Side-chain edits in a minibinder for antibiotic biosynthesis monooxygenase

The target was antibiotic biosynthesis monooxygenase from Mycobacteriaceae.

Target sequence: MSSSVGLLVLLEAIRGKEQELSSFLSDSLESVVEEQGSSSWYAFRINQSQFGIYDTFAHESGRQAQLVGKVAETLGTRAEGLLASPPKIQPLEVLAFK

Starting binder sequence: DDEEEEDEREVVKSLRKFLRRFERIVERHAGGDEDIRRIIESVEKLLERLEDEVNSGNIDAEDFNRILFAIIKDMFELLYRVARRRRRSQ

Folding the sequences together gives this model.
């Protein structure tokens, strides 16, 4: 079993800041994730204003490290001005993967 | 298990660093906001509980995780409130 737990982070963009949030996720935050070498990480867009991050970890300790690491710090300090509400952070169990 | 305890200890150290840094930001930009102060006090209390668990060596993993997520949720709420307040003051 290489992935057993994950995080779903849901983000709502301020009206007019959608493209800025999109660029932040695809460029700025993605670069920080590459430096940390996380196992599975996806940033995605659901509709015009709703975005998200989904990542998975083999163990709880990796998830915990992510929550207090550079990715969380970057999100919390550089994306806040783009968000219409606080990020919703949802822990999850991975039931299956390929 | 020694790796898990070291990881949890590092998590707590990181949270303490974040809280100290964030408290300075709040004092500079949001001093006097009673709601923000209450949330900071709640985070401090929760973090002290995690520190006590790590220091005692008596860590309940489910309880640790639950408290950790509560802290993280509150810290993002604080950051959001401070950012929104700075936008309104400009």

Binding was never measured, and every structure and outcome described here is a computed prediction.

Applied to the starting design, our first template, V to A at position 11, F to L at position 69 and Y to L at position 80 together disfavored predicted binding. In binder helix 1, V11 had packed against target Q64 and V68, while alanine only grazed V68. In helix 3, L69 lost target L7, R63 and L67, and L80 lost tyrosine's hydrogen bond to the backbone of target A84. The smaller side chains probably fitted less fully, though no single edit could be blamed.

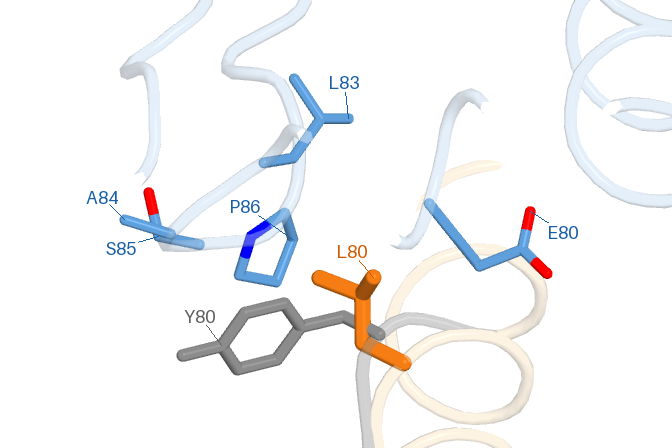
Y to L at position 80 near target E80 and L83 to P86, with the old side chain gray, the new one orange and target residues blue. Throughout, dashed lines are the polar contacts of just the one model drawn; the text goes by what most predictions agree on, which may be fewer bonds.

The prediction for E to A at position 62 flagged a possible lack of effect on affinity. Neither side chain at this helix 3 position made steady contact with the target, so removing the charge presumably cost little. The template stayed as it was.

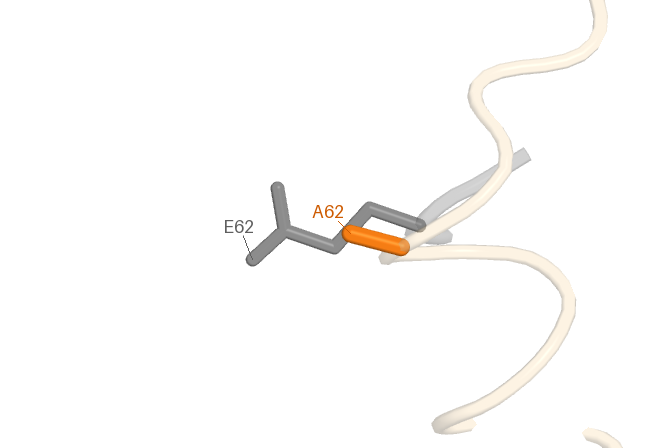
E to A at position 62, with no target residue close enough to draw.

When introduced into this binder, L to K at position 79 had essentially no effect on modelled binding. Both residues packed from helix 3 against target G76, perhaps because lysine's hydrocarbon stem could stand in for leucine. The edit was not kept.

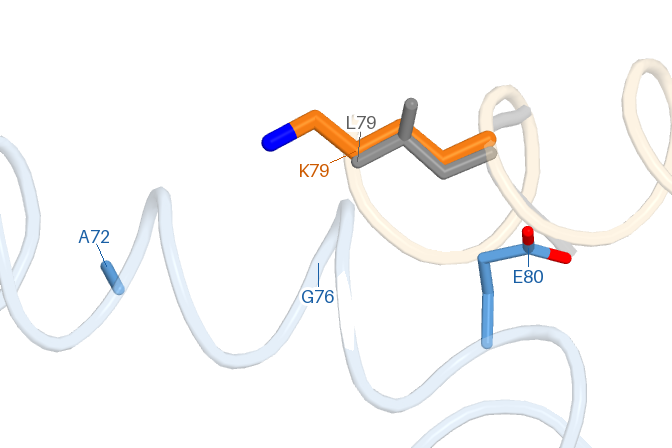
L to K at position 79 near target A72, G76 and E80.

Applied to the template, F to Y at position 76 and Y to N at position 80 strongly disfavored predicted binding. In helix 3, F76 had lain against a largely nonpolar patch of target A72, L75, G76, P87 and I89, while binder Y80 covered target A84 to P86. The mutant could not be placed reliably, so its contacts were unknown, and it was discarded. Adding a hydroxyl to one ring while removing the other ring may have spoiled the packing.

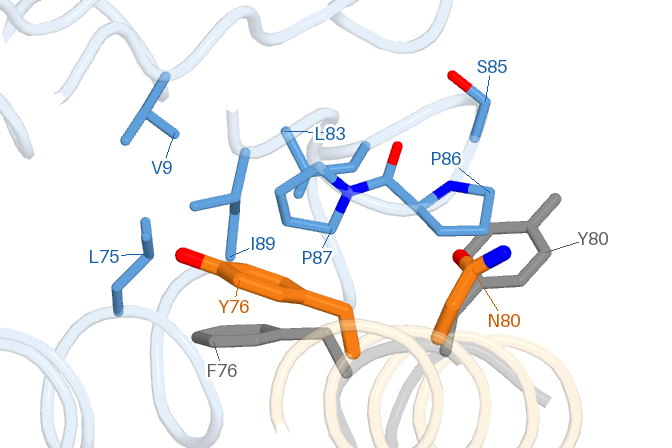
F to Y at position 76 and Y to N at position 80, laid onto the earlier pose near target L75, P86, P87 and I89.

The prediction for A to E at position 83 flagged a possible affinity gain. Alanine, late in helix 3, had touched target E80, and glutamate reached target G81 as well. Bringing two negative charges together would normally be unfavorable, so the local chemistry did not readily explain the result. The pose also shifted, bringing binder F18 onto target V71 and A72 and binder F22 onto target L75, which may have helped. This mutant became the template.

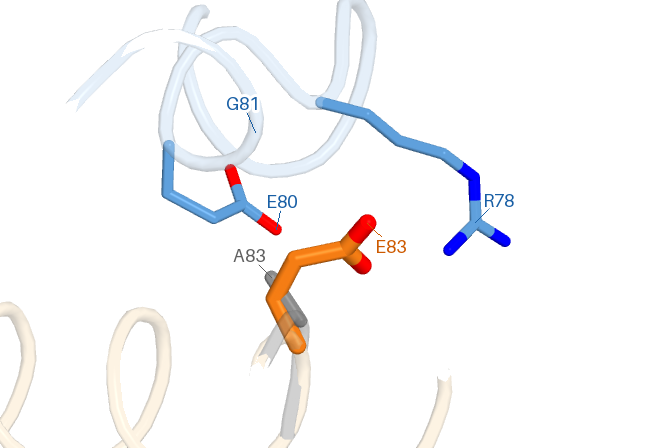
A to E at position 83 near target R78, E80 and G81.

When introduced together, E to W at position 3, Y to V at position 80 and R to S at position 86 severely impaired predicted binding. Binder E3, in helix 1, had made no steady contact, and binder R86, in helix 3, had sat near the like charge of target R78. Binder Y80 had supplied both packing and a hydrogen bond. With no dependable pose for the mutant, the cause remained unresolved, and all three edits were dropped.

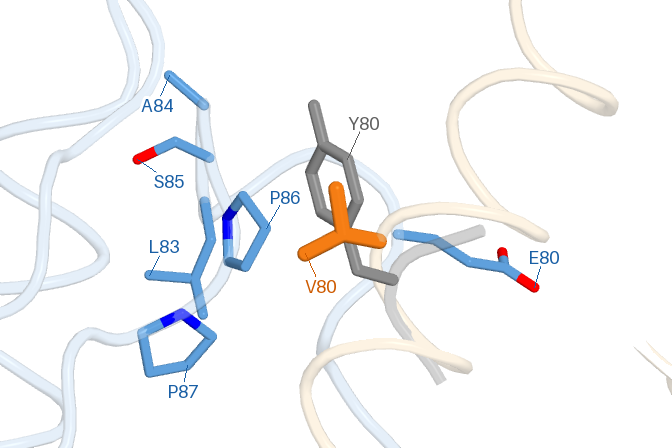
Y to V at position 80 near target E80 and L83 to P87.

Applied to the template, V to Q at position 11 and E to L at position 77 strongly disfavored modelled binding. V11 had packed on target V68, whereas Q11 hydrogen-bonded to the backbone of target P87. Position 77, in helix 3, left target P86 and only brushed target A65. Such different partners reflected a displaced binder, possibly because a polar amide suited the nonpolar site of V11 poorly. Neither edit was kept.

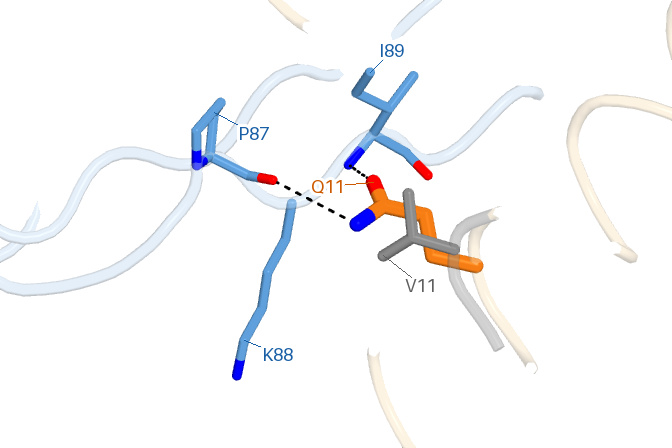
V to Q at position 11 near target P87, K88 and I89, with the old binder laid onto the new pose.

The prediction for F to Q at position 18 flagged a possible affinity loss. From helix 1, the ring had covered target V68, V71, A72 and L75. Glutamine instead hydrogen-bonded to the backbone of target V68, the pose shifted, and binder F22 lost target L75. The new bond apparently did not repay the lost hydrophobic packing, and the template stood.

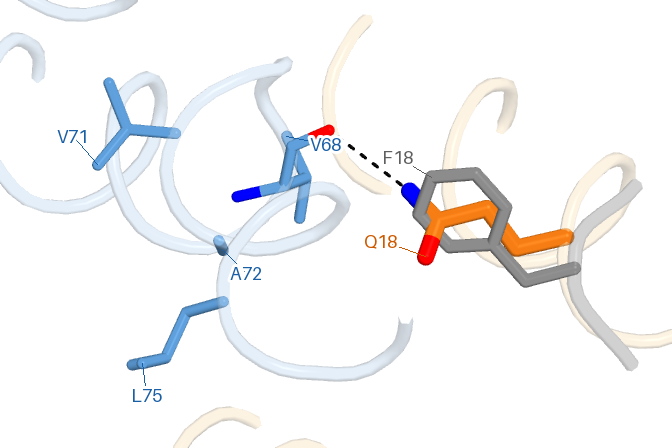
F to Q at position 18 near target V68, V71, A72 and L75.

When introduced together, D to H at position 7, F to I at position 18 and R to K at position 84 improved predicted binding. In helix 1, D7 had hardly reached target S61, whereas histidine packed against it and hydrogen-bonded to target Q64. I18 preserved nonpolar contact with target V71 and A72. In helix 3, K84 bonded to the backbone of target L83, where arginine had lacked a steady partner. Binder I25 and M75 also gained packing on target L75 and V71, respectively. The credit could not be divided, and all three edits entered the template.

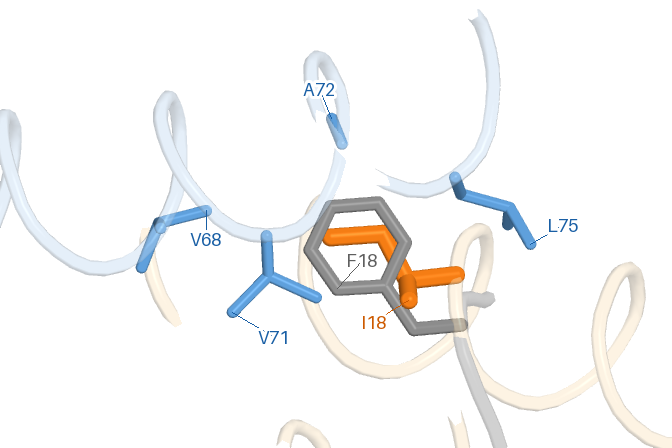
F to I at position 18 near target V68, V71, A72 and L75.

Applied to this new template, I to Q at position 18 and L to E at position 79 strongly disfavored computed binding. Q18 still touched target V71 and A72. However, L79 had by now been packing on target V71, T74, L75 and E80, and glutamate retained only T74. Binder E83 also lost a salt bridge to target R78. A carboxylate plausibly fitted badly between nonpolar side chains and another acid. The pair was rejected.

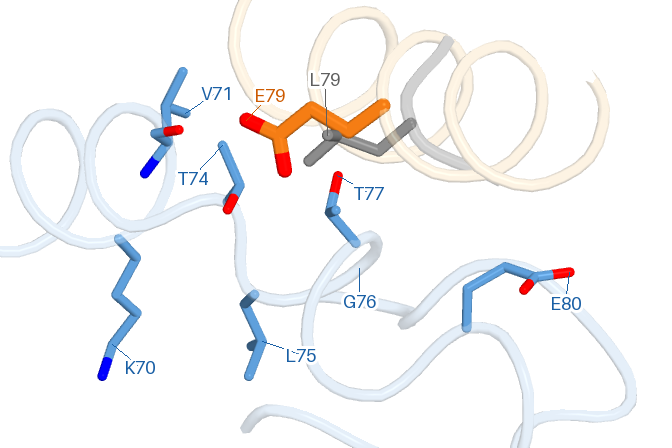
L to E at position 79 near target V71, T74, L75 and E80.

The prediction for I to Q at position 18 alone flagged a possible affinity loss. Glutamine traded packing on target V71 and A72 for a hydrogen bond to the backbone of target V68, and the edit was not kept. The loss was smaller than in the preceding double mutant, suggesting that binder E79 had done additional harm there.

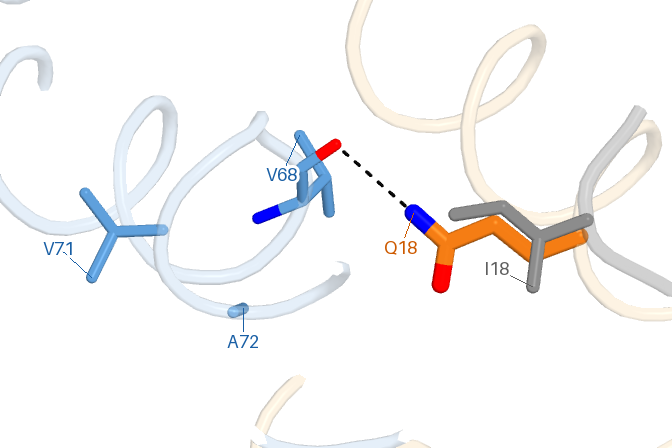
I to Q at position 18 near target V68, V71 and A72.

When introduced into this binder, M to Y at position 75 impaired predicted binding. Methionine had reached from helix 3 to target V71, but tyrosine found no lasting contact, and binder I18 slipped from target V71 and A72 to V68. A flexible chain probably fitted this space better than a rigid ring, and the template retained M75.

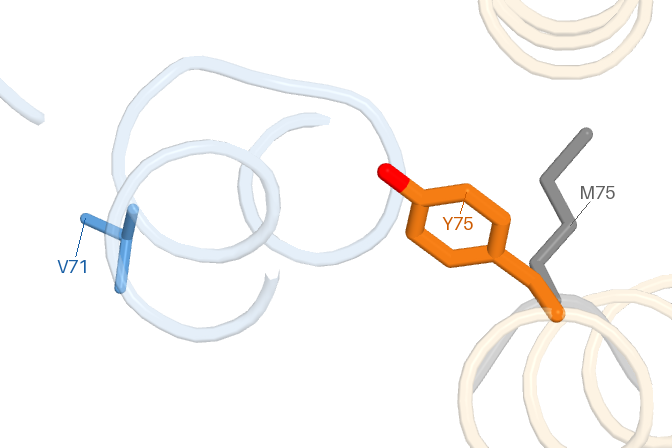
M to Y at position 75 near target V71.

Applied to the template, N to T at position 65 and F to T at position 69 were roughly neutral for modelled binding. In helix 3, T65 preserved asparagine's hydrogen bonds to target E60 and Q64, while T69 kept target P91 but lost R63 and L67. New packing nearby, including binder L68 on target L67 and binder K73 on target I89, may have compensated. The edits were not carried forward.

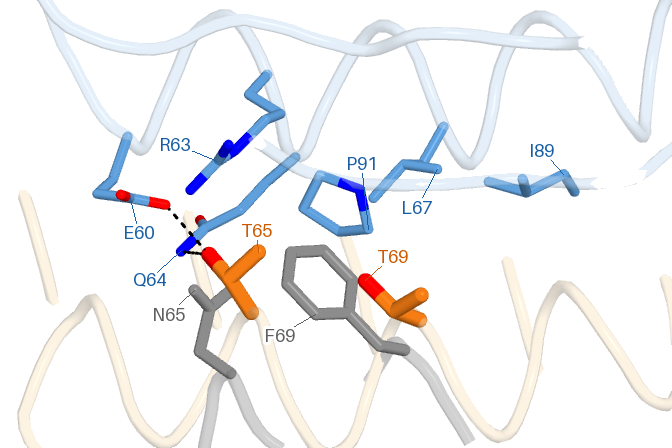
N to T at position 65 and F to T at position 69 near target E60, Q64, L67 and P91.

The prediction for R to W at position 87 flagged a possible affinity loss. Near the end of helix 3, arginine had packed on target G81, which tryptophan scarcely touched. Yet the edit also removed a positive charge close to target K17 and R78, so the contacts gave no clear explanation. The template was unchanged.

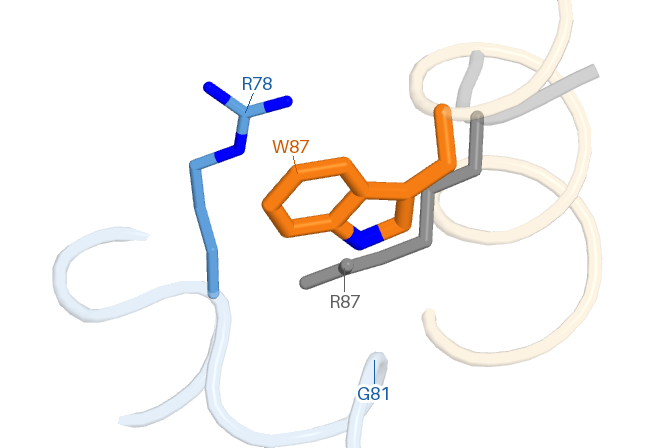
R to W at position 87 near target R78 and G81.

When introduced together, D to S at position 1 and E to L at position 77 improved predicted binding. Position 1, at the binder's loose end, had no steady contact either way, and both residues at 77 merely grazed target P86. The contacts did not explain the gain, but both edits joined the template. The result also hinted that binder Q11 had been the problem in the earlier mutant carrying L77.

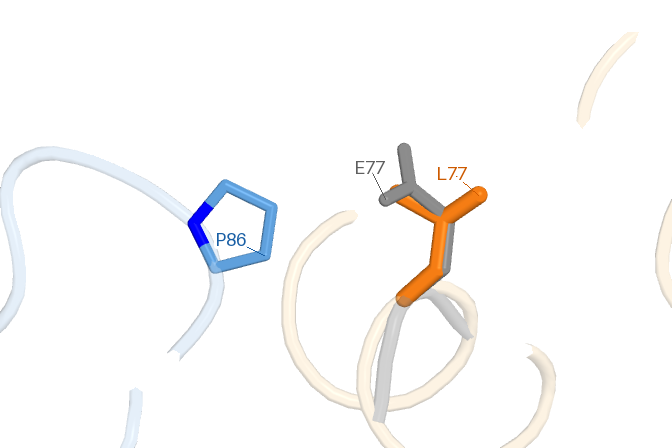
E to L at position 77 near target P86.

Applied to that template, N to S at position 65, Y to V at position 80 and R to L at position 87 were about neutral for predicted binding. S65 kept the hydrogen bond to target E60 but lost the one to Q64, and L87 left target G81 and the like charge of target K17. V80 lost the bond to target A84 yet still packed on target S85 and P86. Tyrosine was thus apparently dispensable in this combination, though the mutant was not adopted.

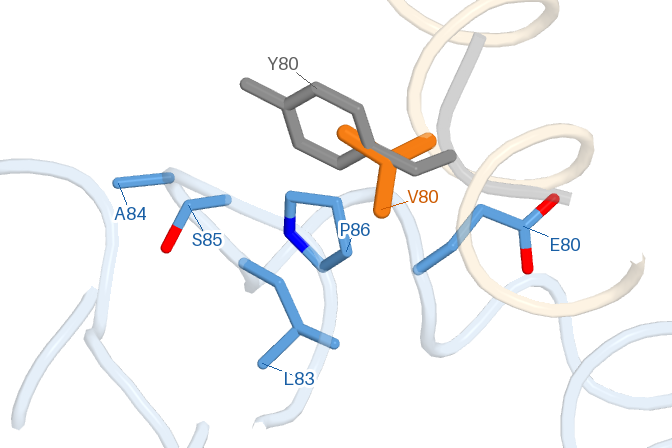
Y to V at position 80 near target E80 and L83 to P86.

The best design therefore carried S1, H7, I18, L77, E83 and K84, and was predicted to bind far better than the start, with a confidently modelled interface.

Final binder sequence: SDEEEEHEREVVKSLRKILRRFERIVERHAGGDEDIRRIIESVEKLLERLEDEVNSGNIDAEDFNRILFAIIKDMFLLLYRVEKRRRRSQ

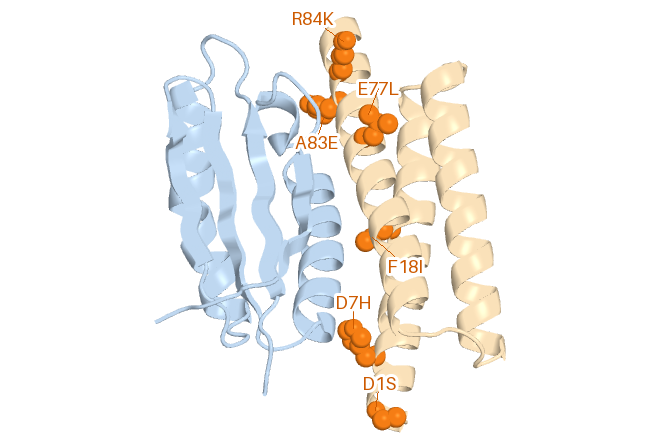
The final complex, with the target pale blue, the binder pale orange and side chains that differ from the start as orange spheres.

Overall, the predictions favored nonpolar side chains from binder helices 1 and 3 covering target L67, V68, V71, A72 and L75. Binder L15, I18, F22, I25, I72, M75, F76 and L79 formed this core, with the clearest evidence for a hydrophobic residue at 18 and for methionine over tyrosine at 75. On one flank, the favored design offered hydrogen bonds from H7 and N65 to target E60, S61 and Q64. On the other, it placed E83 beside target R78 and Y80 against target A84 to P86. Smaller residues at binder positions 65, 69 and 80 were tolerated in some combinations but brought no gain.

The predictions argued against glutamine at binder position 18, tyrosine at 75 and tryptophan at 87. Less directly, they also disfavored glutamate at 79, glutamine at 11, and tyrosine at 76 paired with asparagine at 80. In the core, they favored keeping hydrophobic packing over trading it for a hydrogen bond.